# Tuning a minibinder against a VOC domain-containing protein

Target, a VOC domain-containing protein: MHHSRLSTLVIDCQVDDLATATAFWSKALGKPVASPDQDGDGRYAELRTAADEPIILLQKVEHASRVHLDIETDDLDAEVARLERLGARRIAFVRERWWVMEAPGGHRFCVVKPQRETFGPHLNRWD

Starting minibinder, 66 residues: MLTKREKLIAAFEELYEREGFEYDENDLDGVFALFYLLQDNGYKVNRDTYTLAEIAAAYRAFLEAR

Folding the sequences together gives this model.
């Protein structure tokens, strides 16, 4: 038995300046920008979400704009095995800390340990 | 009283003298690696206390000061 939830939504923005995209998504989703003083070179931004909501991260990228999502779990091995049975494949175990996987539709995603202080209460339970 | 940024820079300075490391803060995987480096070494770092943007910015400042 182990648990999982949607962890982070990463909004990859093929832009010269992240500020416009950050303001749009902040207003569109109704979530304020977290730590606005981190705008040194403007490569990353986060939106503040509740502890039981996914984290929303924006990043400036060179490739075409896309969104990817991460899954967090209290048991990496069990969750990766479950996702393989659903049709995902393992790509890499990065720095002995997290998995990069590929879903059947070709989307890459990460499986990570819990990212926040609290893991719950709205968790998937898997047997 | 240290700011969040100053606390992160001090942590990187301490860890670098002990272990030596190099990460690419312009790559999200590199910023995740810095996040886990801090956690692995007992610093109170999670996504409620620090954003990845704050960690990346502090690491840049650490590199510039060396």
């Amino acid at each position: 038995m182990h648990h999982s939830r949607l962890s982070t939504l990463v909004i990859d923005c093929q832009v010269d300046d992240l500020a416009t995209a950050t303001a749009f998504w902040s207003k569109a989703l109704g979530k304020p920008v977290a730590s606005p003083d981190q705008d040194g070179d403007g490569r990353y931004a986060e939106l503040r979400t509740a502890a039981d909501e996914p984290i929303i991260l924006l990043q400036k990228v060179e490739h075409a704009s896309r969104v990817h999502l991460d899954i967090e779990t209290d048991d990496l091995d069990a969750e990766v095995a479950r996702l393989e049975r659903l049709g995902a494949r393992r790509i890499a175990f990065v720095r002995e800390r997290w998995w990069v996987m590929e879903a059947p539709g070709g989307h890459r995603f990460c499986v990570v340990k819990p990212q926040r202080e609290t893991f719950g209460p709205h968790l998937n339970r898997w047997d | 009283m240290l700011t969040k940024r100053e606390k992160l820079i001090a942590a990187f300075e301490e860890l670098y003298e002990r272990e030596g490391f190099e990460y690419d803060e312009n790559d999200l995987d590199g910023v995740f690696a810095l996040f886990y480096l801090l956690q692995d070494n007992g610093y109170k770092v999670n996504r409620d206390t620090y954003t990845l943007a704050e960690i990346a910015a502090a690491y840049r400042a650490f590199l510039e000061a060396r």

The site spans several target strands and their neighboring loops. The binder's second helix lies across target Y44, L57, R97 and W98. The loop after that helix meets target E46 and Q115 to E117, and the third helix approaches the acidic loop around target D41.

None of these binders has been made or tested, so all structures and binding effects are computed.

## 1. Y36R + D40H

Binder Y36, in the second helix, rests against target R97 and W98 and hydrogen-bonds to Q115. Binder D40, a turn further on, forms a salt bridge with R97. Engineered into the starting design, the pair is predicted to loosen binding greatly.

No reliable bound arrangement emerges. Removing an acid and adding a base beside R97 plausibly turns attraction into repulsion, though neither change can be blamed alone.

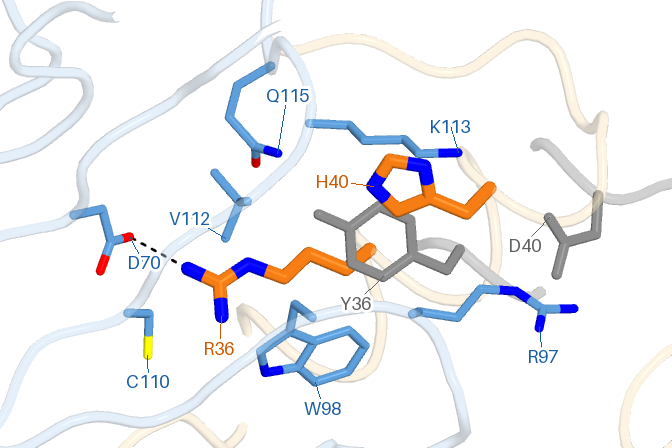
Y36R + D40H near target R97, W98, K113 and Q115, with old side chains gray, new ones orange and target residues blue. Dashes in these pictures mark polar contacts in a single prediction; only those that persist from model to model count as bonds in the text.

## 2. F32K

Binder F32, also in the second helix, leans on target W98. With lysine here, the result is a tighter predicted binder than the starting design.

K32 still touches W98 and adds a salt bridge to target D70. Lysine probably suits the spot because its long carbon chain can lie against the ring while its charged tip reaches the acid. Elsewhere, binder D40 gains a bridge to target K113, and Y36 loses its hydrogen bond to Q115. This mutant becomes the running best.

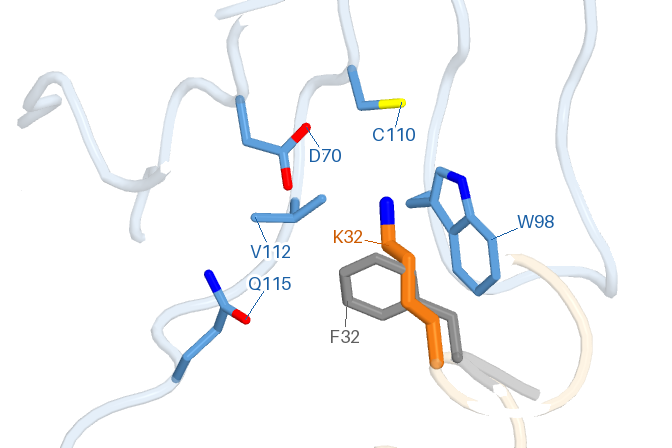
F32K beside target D70 and W98.

## 3. L28F + E54N

Binder L28, early in the second helix, sits against target Y44, L57 and Q59, with a backbone hydrogen bond to Y44. Binder E54, in the third helix, hydrogen-bonds to target S35. Computed against the running best, the outcome is strongly negative for binding.

F28 keeps the same partners, and N54 bonds to target D39 instead. The ring may be too bulky or the lost charge may matter, but the contacts do not explain the drop.

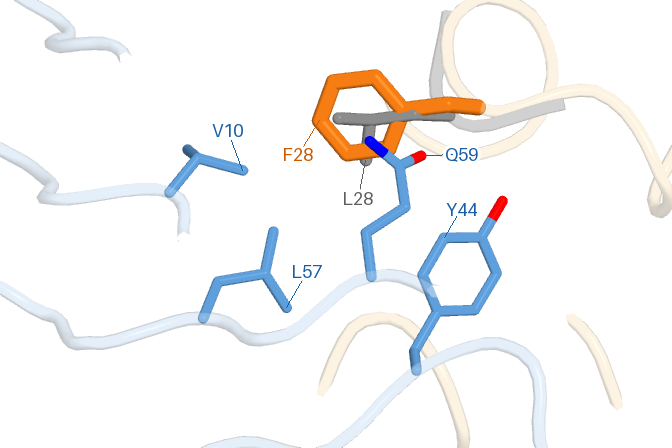
L28F among target V10, Y44, L57 and Q59.

## 4. R47T

Binder R47, in the loop after the second helix, forms a salt bridge with target E46 and lies against I55 and Q115. It also hydrogen-bonds to Q115, including backbone to backbone. R47T is expected to lower affinity sharply.

The mutant has no dependable placement on the target. Threonine is short and uncharged, so it presumably can neither span this surface nor pair with E46.

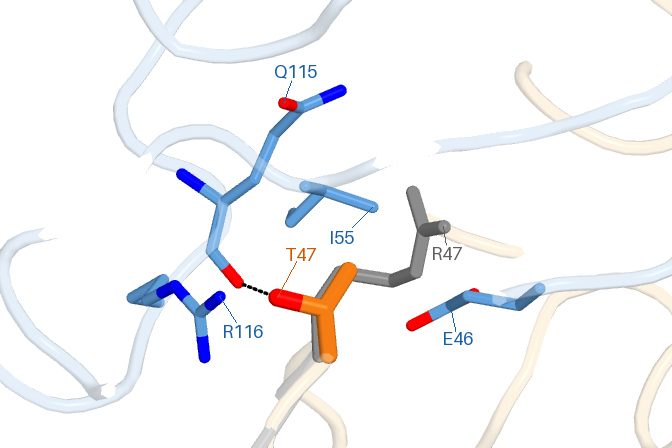
R47T near target E46, I55 and Q115.

## 5. Y36M + E54D

Binder Y36 now touches target R97, W98 and K113 and hydrogen-bonds to the K113 backbone, while E54 bonds to target S35. Think of this pair as a predicted upgrade to binding.

M36 nestles against R97, W98 and V112, and D54 has no lasting target contact. Binder D24 gains a salt bridge to target R43, N26 meets D41, and Q39 bonds to the P114 backbone, although L28 loses its backbone bond to Y44. Flexible methionine may let the helix settle better, but the changes share the credit. Both join F32K in the running best.

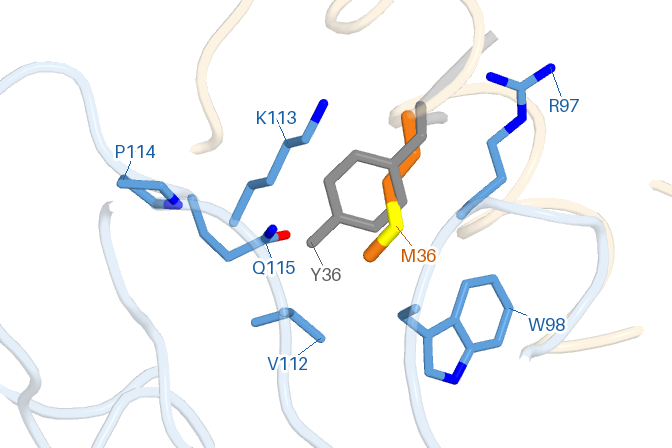
Y36M beside target R97, W98, V112 and K113.

## 6. M36Y + L37F

Binder M36 lies against target R97, W98 and V112, and its neighbor L37 touches R97. The predicted binding call for these two aromatic replacements is a loss.

Y36 recovers its contacts with K113 but gives up V112, and F37 only grazes R97. Binder Q39 loses its bond to target P114. Adjacent rings may fit less well here, and the restored hydrogen bond is apparently not enough to compensate.

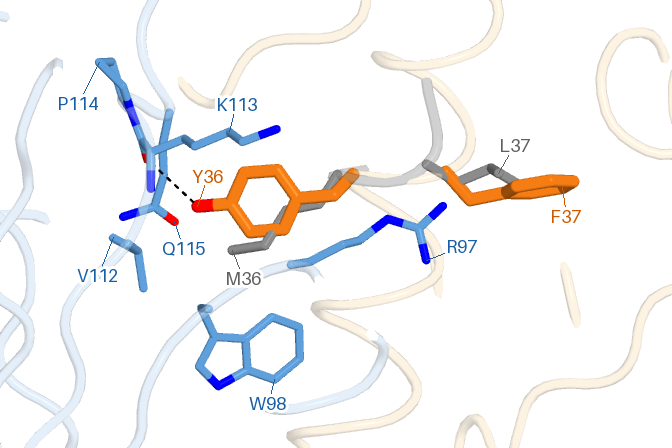
M36Y + L37F near target R97, W98, V112 and K113.

## 7. D29R + A56D

Binder D29, in the second helix, contacts target W98, while A56, in the third, just brushes target D37 and Y44. Built into the running best, these changes are predicted to loosen binding severely.

The model finds no convincing complex. D56 would put an acid beside the target's acidic loop, and R29 reverses a charge near the basic stretch around R97. Either could be responsible.

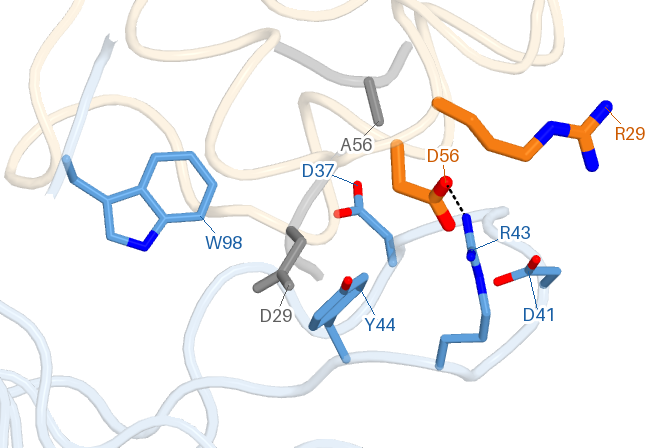
D29R + A56D with target D37, D41, Y44 and W98.

## 8. Y23L + D40E

Binder Y23, in the loop before the second helix, rests on target R95, and D40 bridges to both R97 and K113. This mutant is modelled as a much looser binder than the running best.

L23 still meets R95, while E40 keeps R97 but lets go of K113. The longer acid may be poorly placed to serve both bases, though losing the tyrosine ring could matter as much.

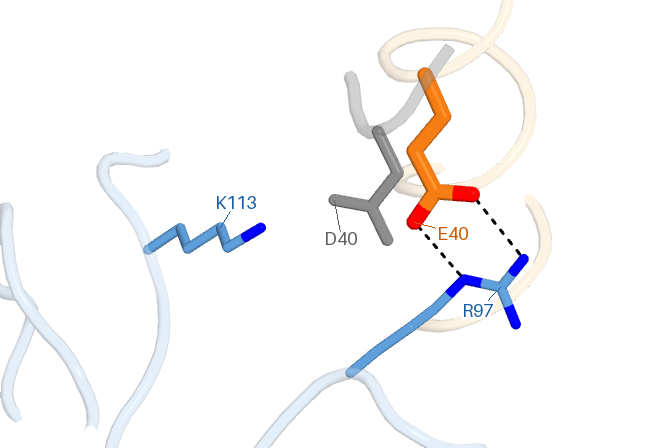
D40E beside target R97 and K113.

## 9. N26L

Binder N26, in that same loop, touches target D41 and makes a backbone hydrogen bond with R43. Compared with the running best, the computed outcome is negative for binding.

L26 only skims R43 and Y44. The salt bridges from binder D24 to R43 and R60 to D37 disappear, although E25 picks up R43. A greasy side chain probably suits this charged edge less well than a small polar one.

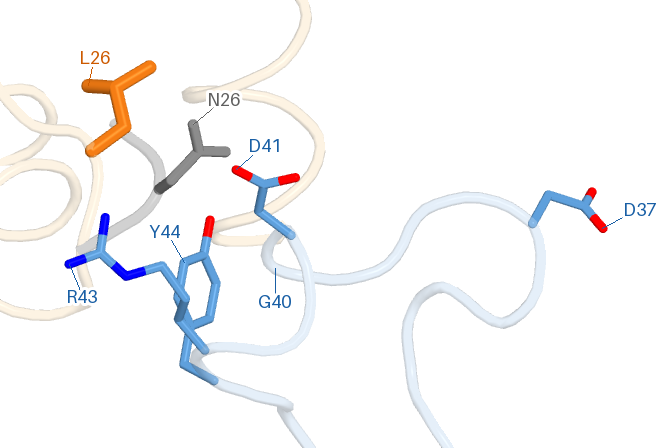
N26L near target D41, R43 and Y44.

## 10. R60Y

Binder R60, in the third helix, forms a salt bridge with target D37 and touches D39. R60Y is expected to reduce affinity substantially.

Y60 touches and hydrogen-bonds to target D41, and contacts rearrange elsewhere, with binder L28 no longer resting against Y44. A neutral hydroxyl seems a poor substitute for a positive charge facing several aspartates.

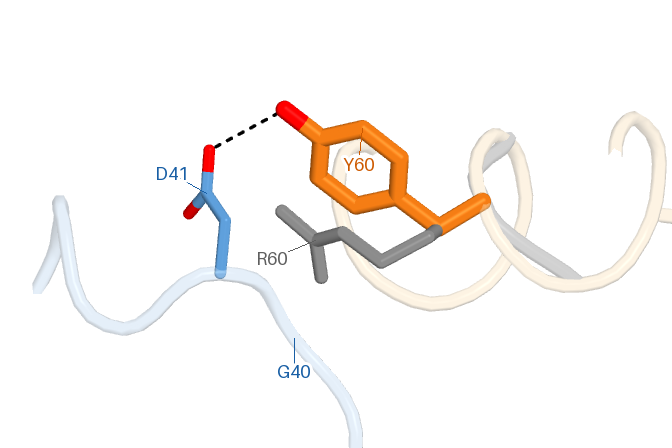
R60Y near target G40 and D41, with the old binder laid onto the new pose.

## 11. Y23W

Here the only change is to binder Y23, the loop residue lying against target R95. Think of tryptophan as a major downgrade to predicted binding.

W23 still touches R95, so the local contact does not explain the result. However, binder D24, N26 and Q39 lose contacts with target R43, D41 and P114, while others form elsewhere. The larger ring may shift the loop and the way the binder sits.

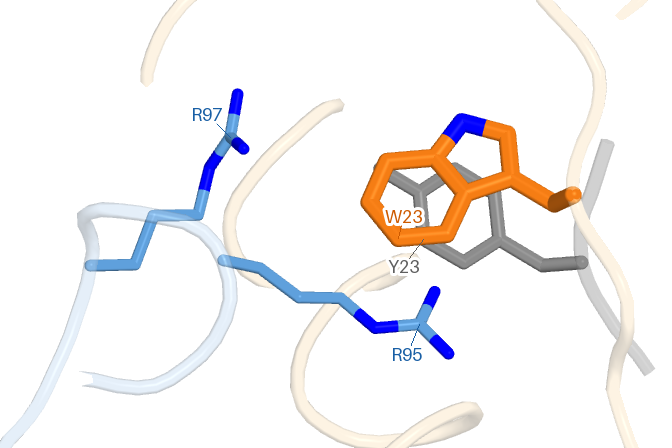
Y23W beside target R95 and R97.

## 12. M36F

Binder M36 occupies the patch formed by target R97, W98 and V112. The predicted call for phenylalanine at this position is a loss of binding.

F36 keeps those partners and also reaches K113 and Q115, but binder D24 and N26 lose their hold on target R43 and D41. A rigid ring may gain local contact at the expense of the overall fit, consistent with both comparisons against tyrosine.

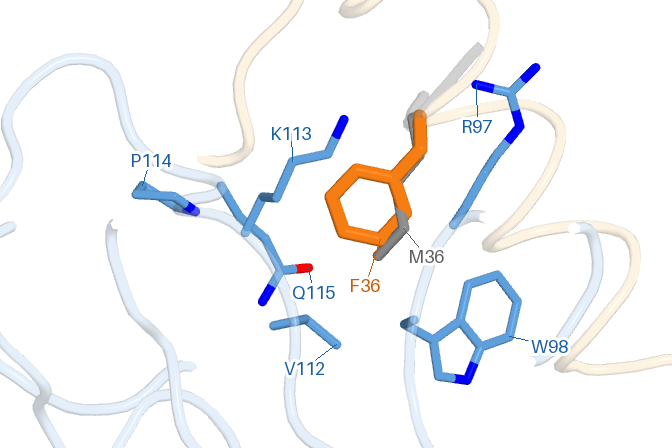
M36F among target R97, W98, V112, K113 and Q115.

## 13. D27S

Binder D27, just before the second helix, has only glancing contact with target R43 and Y44. Introduced into the running best, D27S is predicted to leave binding about the same.

S27 is equally peripheral, which probably explains the tolerance. Binder N26 loses its backbone bond to R43 and K32 its contact with W98, at no clear cost. The running best keeps D27.

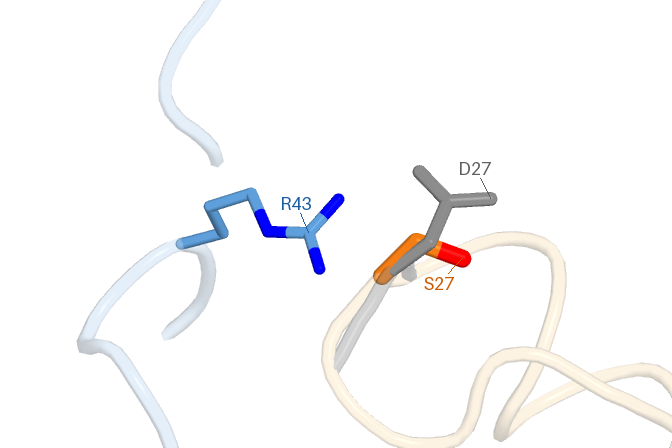
D27S near target R43.

## 14. L28R + D40N

Binder L28 sits against target Y44, L57 and Q59, and D40 pairs with R97 and K113. The resulting mutant is predicted to bind far more loosely than the running best.

No trustworthy bound structure is found. Arginine would push a charge into a largely nonpolar patch, and asparagine cannot form salt bridges. Both are plausible causes, and this mutant cannot separate them.

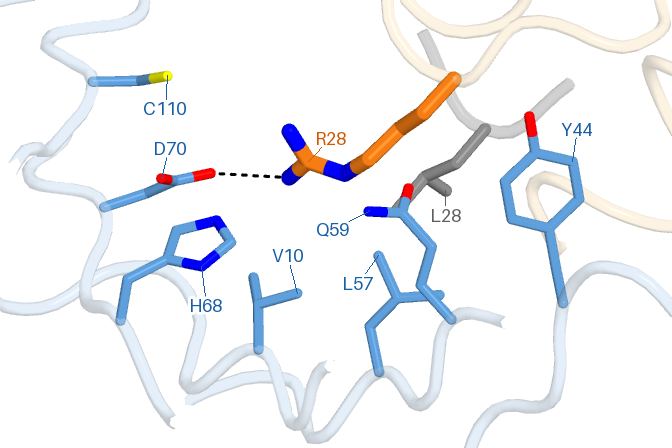
L28R among target V10, Y44, L57 and Q59.

## 15. M36F + R47E

Binder M36 contacts target R97, W98 and V112, while R47 bridges to E46 and lies along I55 and Q115. Against the running best, the computed outcome is heavily negative for binding.

F36 adds contact with Q115. E47 retains I55 and the backbone bond to Q115, but places a negative charge beside E46. Since M36F alone costs less, that repulsion and the lost salt bridge likely account for the extra damage.

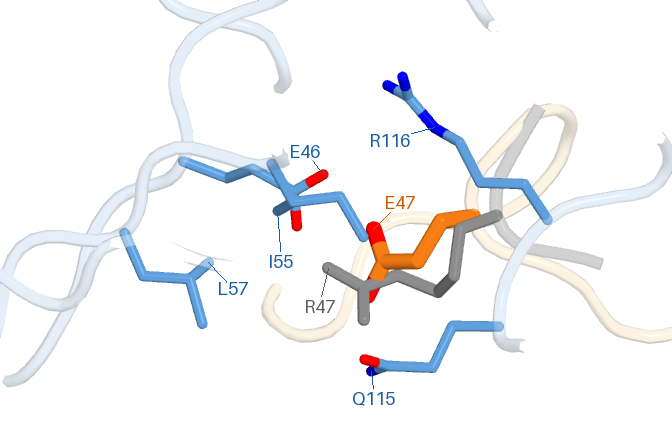
R47E beside target E46, I55 and Q115.

## 16. A56L

Binder A56 sits in the third helix, lightly touching target D37 and Y44. A56L is expected to lower affinity by a wide margin.

L56 makes fuller contact with Y44, but binder A53 loses target D37, and D24 and N26 lose R43 and D41, respectively. The extra bulk may act as a wedge. The failure of the mutant containing A56D is also compatible with limited room here.

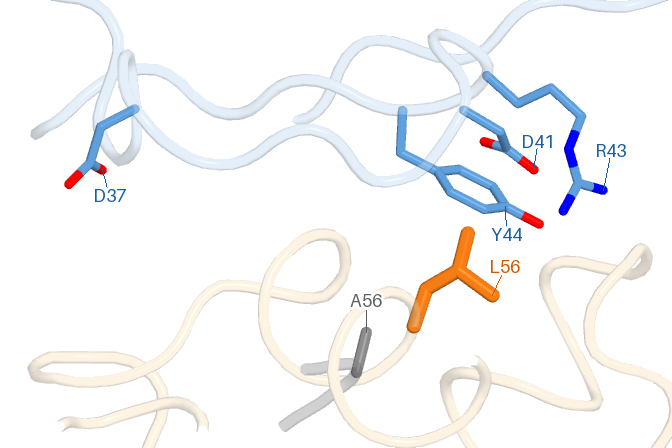
A56L near target D37, D41, R43 and Y44.

## 17. Q39N + R60E

Binder Q39, in the second helix, hydrogen-bonds to the backbone of target P114, and R60 engages D37 and D39. Think of the combination as a steep predicted downgrade to binding.

Neither new residue holds a stable target contact. Asparagine may be too short to reach P114, and glutamate is probably repelled by the acidic loop. The latter reading agrees with R60Y, although the two changes here are not separated.

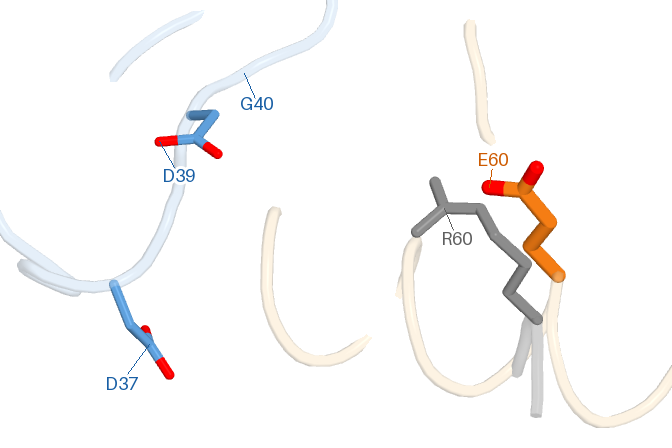
R60E near target D37, D39 and G40.

## 18. L28T

Binder L28, lying against target Y44, L57 and Q59, is the only residue changed. The predicted binding call for threonine is a large loss.

T28 touches Q59 and makes a backbone bond to Y44, but no longer packs against Y44 or L57. The binder's salt bridges to target R43 and D37 also go. Threonine is probably too small and polar for this patch, and the mutants containing phenylalanine or arginine fit a preference for a mid-sized nonpolar residue.

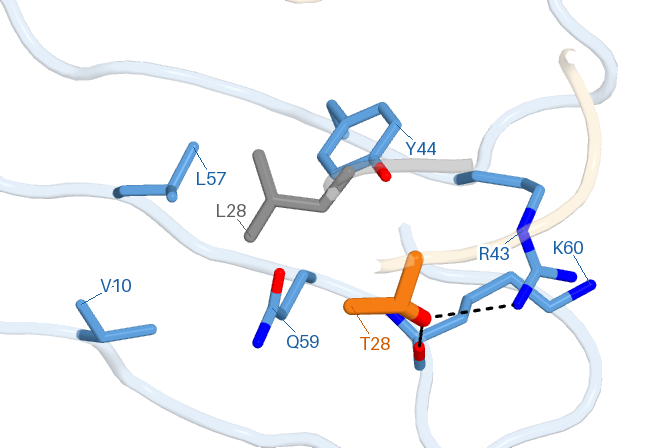
L28T among target V10, Y44, L57 and Q59.

## What this target wants from a binder

The overall best is mutant 5, carrying F32K + Y36M + E54D. It has a confidently modelled interface and is predicted to bind far better than the starting design.

Final sequence: MLTKREKLIAAFEELYEREGFEYDENDLDGVKALFMLLQDNGYKVNRDTYTLADIAAAYRAFLEAR

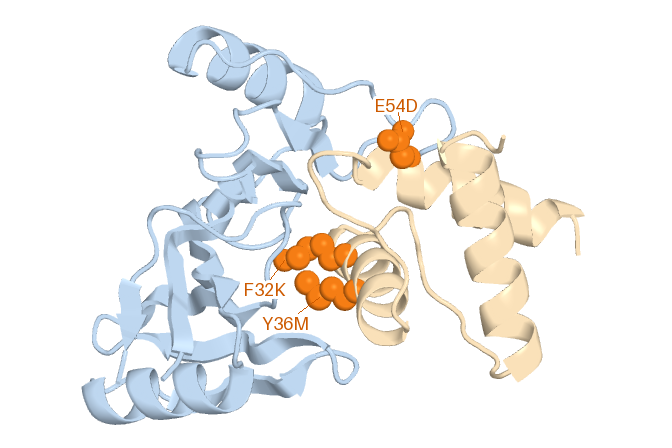
The whole final complex, with the target pale blue, the binder pale orange and side chains that differ from the start as orange spheres.

The predictions favor moderately sized nonpolar side chains along the binder's second helix: leucine at 28 against target Y44 and L57, and flexible methionine at 36 against R97, W98 and V112.

They also favor matched charges: binder K32 for target D70, R47 for E46, and R60 for the acidic loop around D37. Binder D40 appears well suited to R97 and K113, though it is never changed alone.

At the edges, the predictions support keeping tyrosine at binder position 23, a small polar residue at 26 and alanine at 56, while 27 tolerates serine. They argue against aromatic rings at 36, removing or reversing the paired charges, and adding bulk at 23 or 56. A bigger side chain can touch more of this target and still lower predicted affinity.